# Mutating a nanobody against a Paenibacillus CMP deaminase

Target, CMP deaminase from Paenibacillus: MSQDELFMREAIKLSKLAVEHGNEPFGAILVKDGEIVFTNENQIYSATDPTFHAEAGLLRRFCEETHITDLHEYTLYSSCEPCYMCSGAMVWTNVGRLVYSASNMELCSILGEQGSPCSQIVFENSHHKPDITAGILREESLSILAAYFSHNTKG

Starting binder, a 125-residue nanobody (VHH): QVQLVESGGGSVQAGGSLRLSCAASGKTSSIYIMGWFRQAPGKEREGVAALRVPSGITYYADSVKGRFTVSLDNAKNTVYLQMNSLKPEDTALYYCAALSLSQYQSPLRFLASYWGQGTQVTVSA

The site combines helical residues of the target, including I44, Y45, N104, L107, L111 and Y148, with loop residues such as G22, E24, G112 and E113. The nanobody engages it through its CDR2 and CDR3 loops. Numbering is sequential along each chain, with no antibody scheme applied.

All structures and binding effects described here are predicted by computation, not measured in a laboratory. Each trial mutates the binder and is compared with the baseline, the best design so far.

## Trial 1: R52I and L108D

Consider R52I together with L108D. The pair is predicted to hurt binding. In CDR2, R52 lies against target L111 and forms a salt bridge with target E113, which isoleucine cannot do. Binder L108, in CDR3, has no consistent target contact. The variant yields no reliable pose, and the effects cannot be separated. Both mutations are dropped.

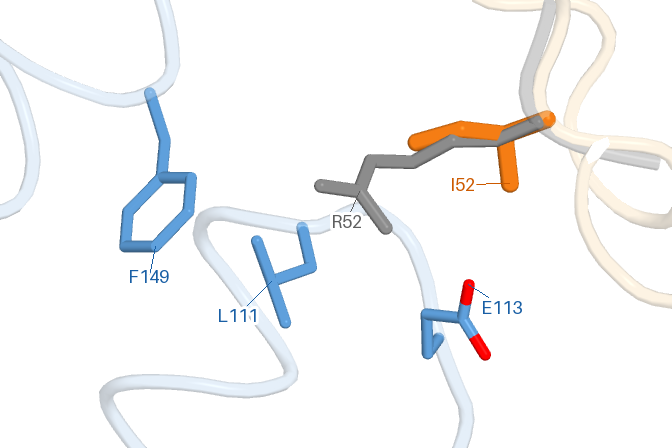
R52I laid onto the baseline pose near target L111, E113 and F149, with the old side chain gray, the new one orange and target residues blue. These views use one predicted model apiece and draw its polar contacts as dashes; the description keeps to bonds found in a majority of the models.

## Trial 2: Q103M

The Q103M variant is predicted to associate with the target more readily than the baseline. Glutamine at this CDR3 position rests only on target E113, whereas methionine also reaches target C108 and L111. A flexible, nonpolar side chain probably suits these hydrophobic neighbors, enough to offset the loss of binder R52's salt bridge in this model. Q103M joins the baseline.

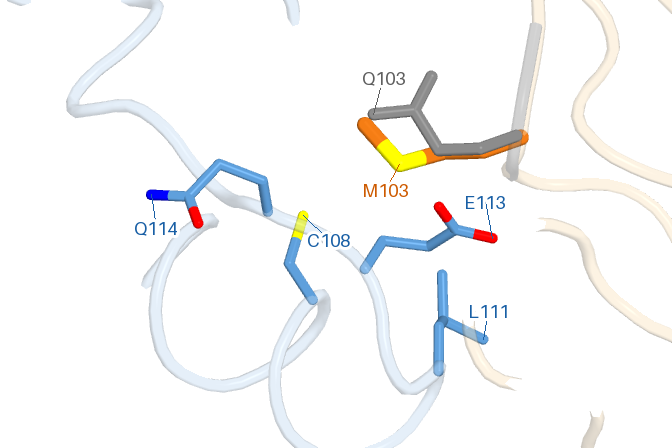
Q103M beside target C108, L111, E113 and Q114.

## Trial 3: S106H

Against the target, S106H makes for a better predicted binder. In CDR3, serine hydrogen-bonds through its backbone to target E24 and Y45 and touches Y148. Histidine keeps all this, adds a hydrogen bond to the target's Y148 backbone and meets F149. Its polar ring seems well suited to both jobs. Elsewhere, binder R52 regains its salt bridge while S55 leaves target G112. S106H is kept.

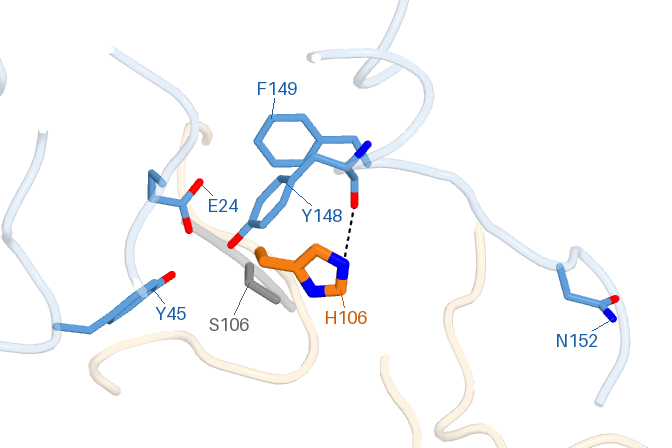
S106H among target E24, Y45, Y148 and F149.

## Trial 4: R52S and H106S

With R52S and H106S, the modelled binder appears to bind much less tightly, and no dependable pose emerges. The pair removes both the arginine that reaches target L111 and E113 and the histidine ring against Y148 and F149. Earlier baselines tolerated serine at 106, which suggests that losing R52 contributes. Neither mutation is kept.

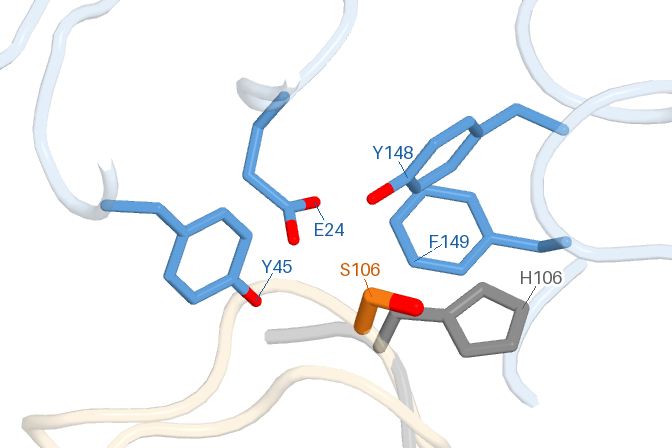
H106S laid onto the baseline pose near target E24, Y45, Y148 and F149.

## Trial 5: I57Y

With I57Y, predicted binding improves. Isoleucine in CDR2 touches only target H151, while tyrosine spans L111, G112 and H151. The broad ring probably covers surface that the shorter side chain cannot reach. Nearby, binder P54 and S55 settle against target E113 and G112, respectively. I57Y is carried forward.

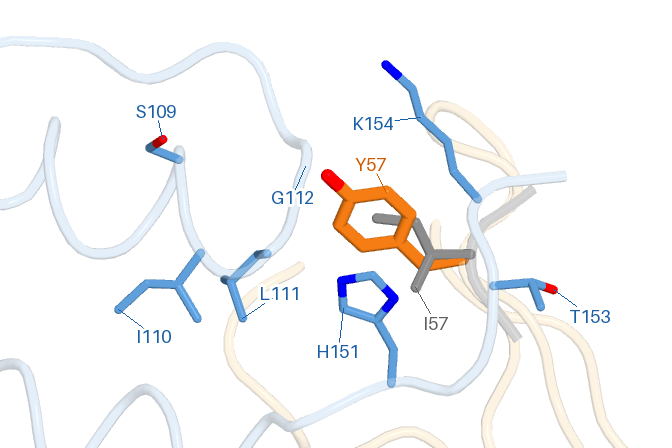
I57Y near target L111, G112 and H151.

## Trial 6: Y104D

Take Y104D next. It is expected to hurt binding. The CDR3 tyrosine hydrogen-bonds to target N104 and lies against both that residue and L107. Aspartate only grazes its surroundings, and binder M103 loses target C108. A short, charged group is probably a poor fit beside the target's hydrophobic side chains and acidic E24. Tyrosine stays.

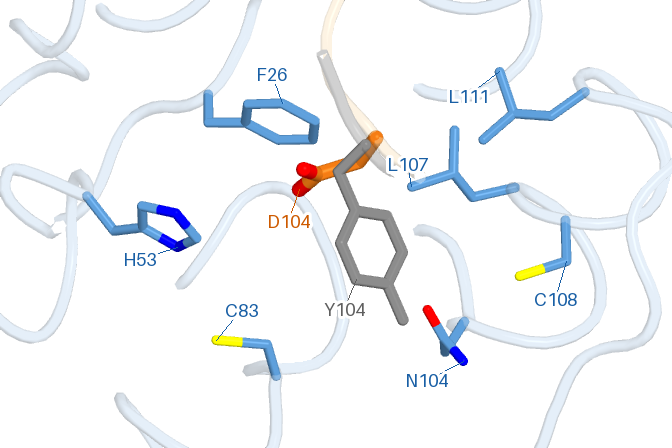
Y104D among target F26, H53, N104, L107 and L111.

## Trial 7: S55T

The S55T variant is predicted to associate less readily than the baseline. Both side chains sit against target G112, and binder Y57 even gains a contact with target T153. The contacts do not explain the decline. CDR2 keeps its serine.

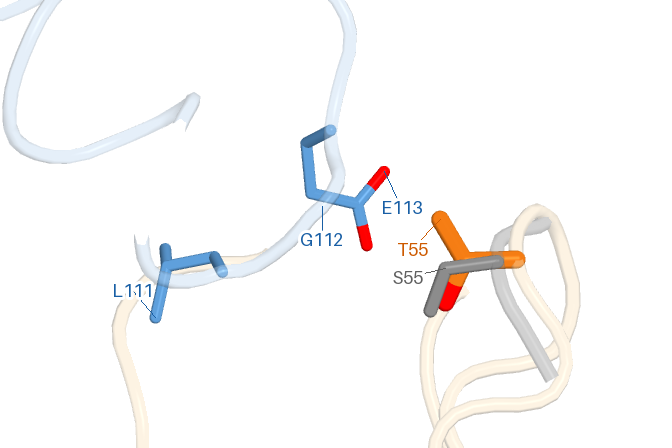
S55T beside target L111, G112 and E113.

## Trial 8: T58R

Against the target, T58R makes for an essentially unchanged binder in the prediction. This CDR2 residue pairs backbone to backbone with target N152. Arginine preserves that bond, adds another to T153 and leans on it, while binder Y59 gains a bond to the target's F149 backbone. The additions bring no clear benefit, perhaps because the main chain does the work here. Threonine stays.

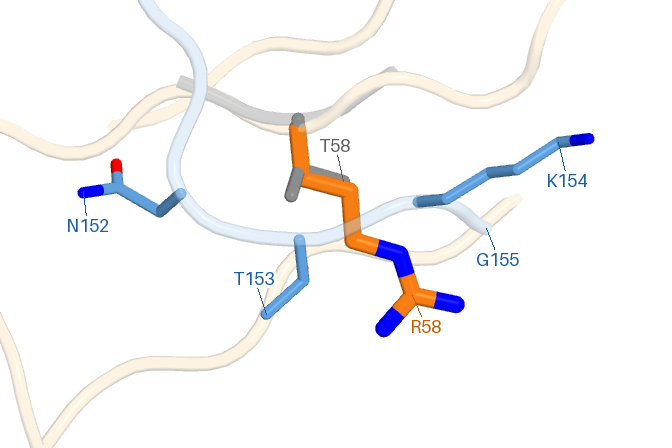
T58R alongside target N152, T153 and K154.

## Trial 9: R109T

With R109T, the modelled binder appears to bind about as tightly. In the baseline, this CDR3 arginine rests on target Y45. Threonine keeps the contact and adds a hydrogen bond to it, so a long, positive side chain seems unnecessary. The baseline is unchanged.

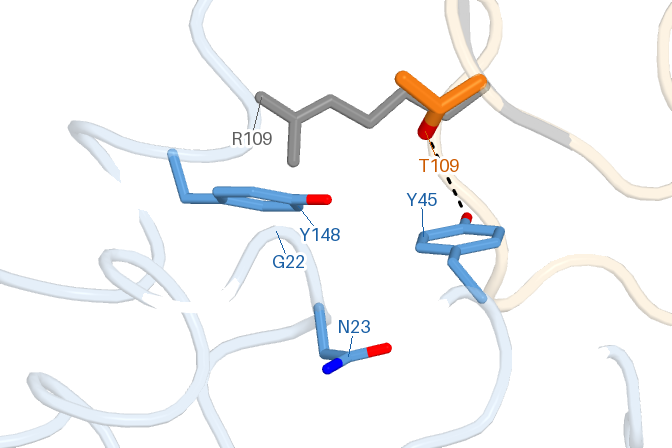
R109T near target G22, Y45 and Y148.

## Trial 10: L111I

With L111I, predicted binding holds steady. The binder's L111, in CDR3, nestles against target Y45, T48 and P50, and isoleucine reaches the same residues. This patch apparently accepts either branching pattern in a hydrophobic side chain of this size. Leucine stays.

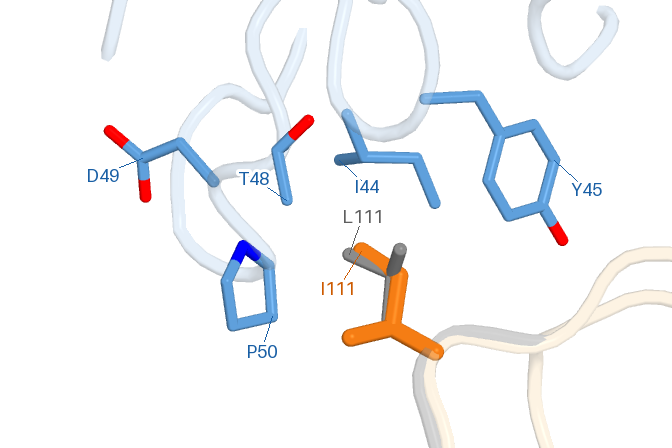
L111I against target Y45, T48 and P50.

## Trial 11: L111P

Now consider L111P. It is predicted to hurt binding severely. Proline retains target Y45 but loses T48 and P50. Neighboring contacts shift too: binder R109 takes over a backbone bond to target Y45 from H106, and binder Y104 replaces M103 against target C108. Proline's short ring and restricted backbone probably both underfill the patch and distort CDR3. The mutation is dropped.

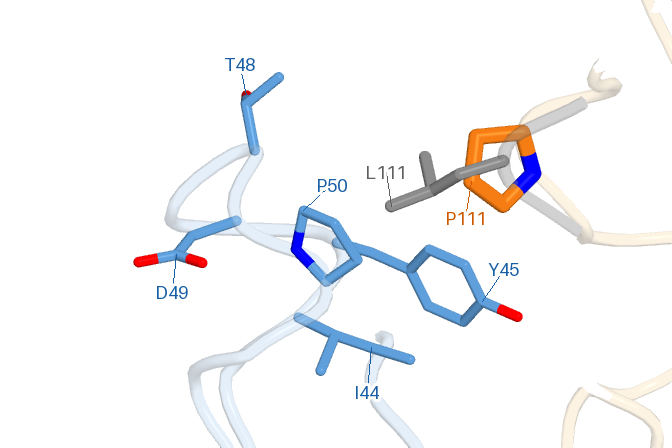
L111P near target Y45, T48 and P50.

## Trial 12: Y59K

The Y59K variant is predicted to associate far less readily than the baseline. Tyrosine in CDR2 lies against target S150 and H151. Lysine gives up that packing for a hydrogen bond to the S150 backbone, apparently a poor exchange for a flat aromatic surface. Tyrosine stays.

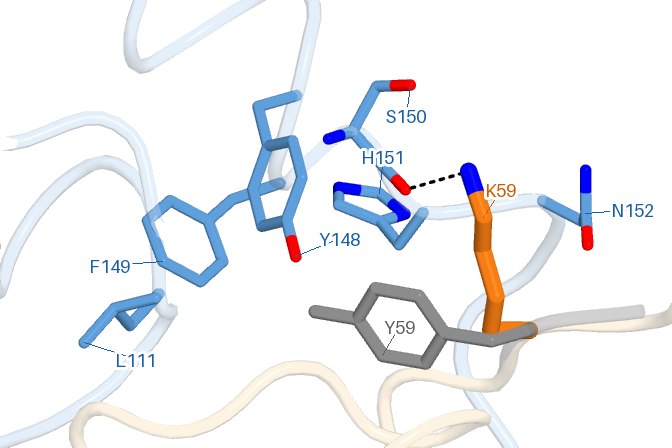
Y59K near target F149, S150 and H151.

## Trial 13: Y57K

Against the target, Y57K makes for a much worse predicted binder. The ring's contacts with target L111, G112 and H151 give way to a hydrogen bond with the I110 backbone. Binder S55 and R109 gain hydrogen bonds, but T58 and H106 lose their backbone bonds to target N152 and Y45. As at position 59, new polar contacts do not seem to compensate for lost packing. Y57 is retained.

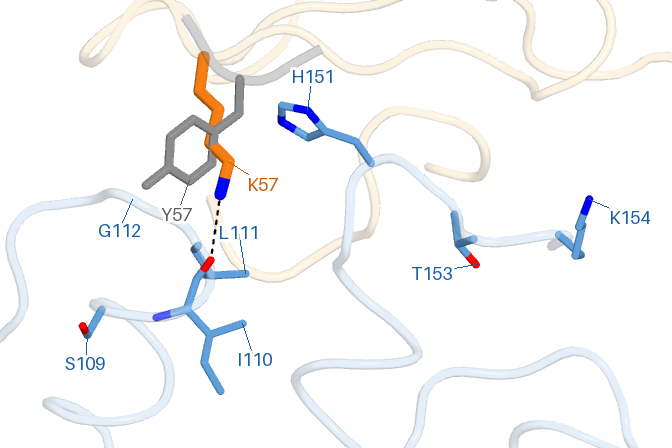
Y57K near target I110, L111, G112 and H151.

## Trial 14: P54S and R109K

With P54S and R109K, the modelled binder appears to bind more tightly. In CDR2, proline merely touches target E113, whereas serine hydrogen-bonds to E113 and the G112 backbone. In CDR3, lysine keeps arginine's contact with target Y45 and bonds to the G22 backbone, as arginine did in the starting design. Either mutation could explain the gain, since neither is tested alone. Both join the baseline.

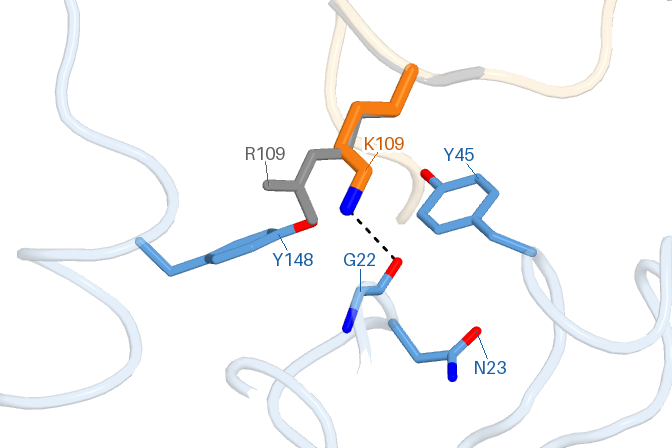
R109K near target G22, N23, Y45 and Y148.

## Trial 15: H106R

With H106R, predicted binding weakens sharply. Histidine fits against target Y148 and F149 while its backbone bonds to E24 and Y45, but the arginine variant has no trustworthy pose. Since serine is also accommodated here, arginine may be too long or too strongly charged. Histidine stays.

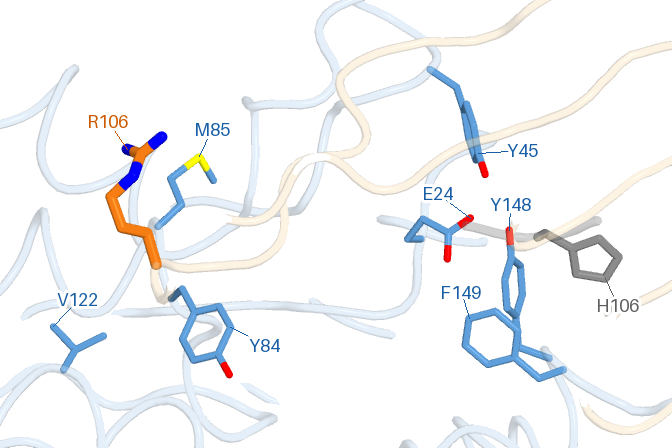
H106R laid onto the baseline pose near target E24, Y45, Y148 and F149.

## Trial 16: Y59L

Turn to Y59L. It is expected to hurt binding. Leucine only brushes target S150 and H151, where tyrosine fits snugly. Binder Y60 also loses target N152, and H106 loses F149 and its bond to the Y148 backbone. With lysine faring poorly too, the position seems to need a broad ring, beyond hydrophobicity alone. Tyrosine stays.

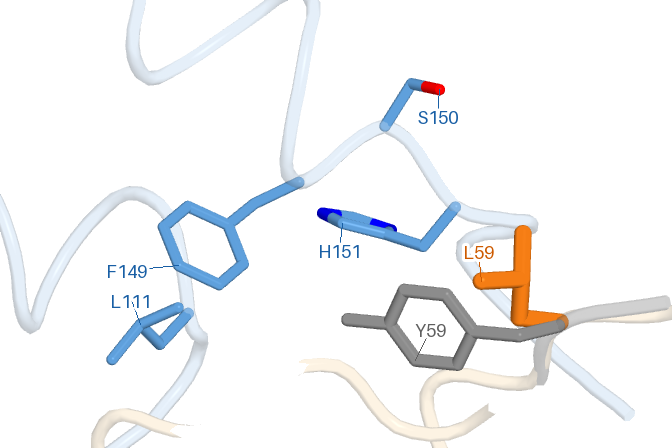
Y59L near target F149, S150 and H151.

## Trial 17: F110Y

The F110Y variant is predicted to associate about as readily as the baseline. Either ring at this CDR3 position only skims target Y45, so the added hydroxyl probably has little to engage. Binder T58 and Y60 gain backbone bonds to target T153 and N152, respectively, without clear benefit. Phenylalanine stays.

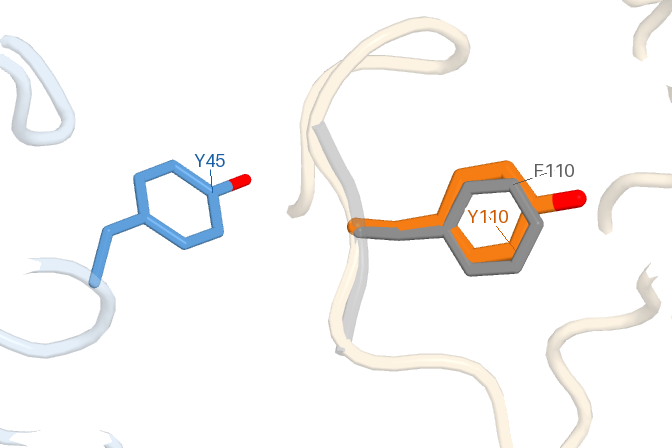
F110Y beside target Y45.

## The final design

The best design is the one from trial 14, carrying P54S, I57Y, Q103M, S106H and R109K. It is predicted to bind far better than the starting nanobody, with a confidently modelled interface.

Final sequence: QVQLVESGGGSVQAGGSLRLSCAASGKTSSIYIMGWFRQAPGKEREGVAALRVSSGYTYYADSVKGRFTVSLDNAKNTVYLQMNSLKPEDTALYYCAALSLSMYQHPLKFLASYWGQGTQVTVSA

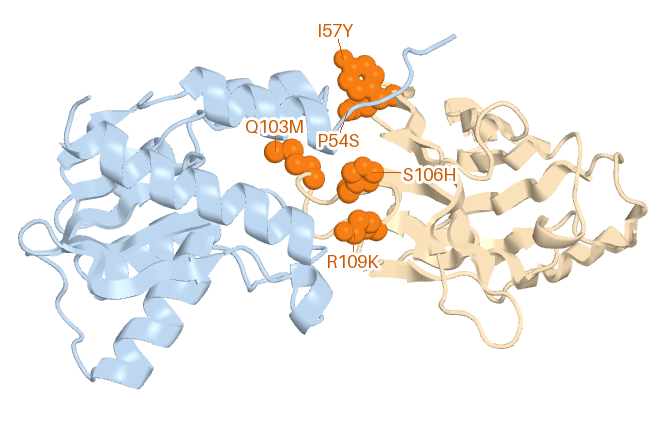
The final complex, with the target pale blue, the binder pale orange and side chains that differ from the start as orange spheres.

## What this target wants from a binder

In CDR3, the predictions favor flexible, nonpolar methionine at 103 against target C108, tyrosine at 104 against target N104 and L107, and histidine at 106 against target Y148 and F149. Binder position 111 suits leucine or isoleucine, covering target Y45, T48 and P50. Positions 109 and 110 look more permissive.

In CDR2, they favor tyrosines at 57 and 59, which together cover target L111, G112, S150 and H151. Arginine at 52 appears worth preserving opposite target E113, as does serine at 55, while position 58 contributes mainly its backbone. Serine at 54 and lysine at 109 are supported as a pair.

The predictions argue against replacing the interface tyrosines with charged residues, or using leucine at 59, threonine at 55, arginine at 106 or proline at 111. Extra hydrogen bonds alone are a poor guide: the favored designs preserve close packing and add polar contacts around it.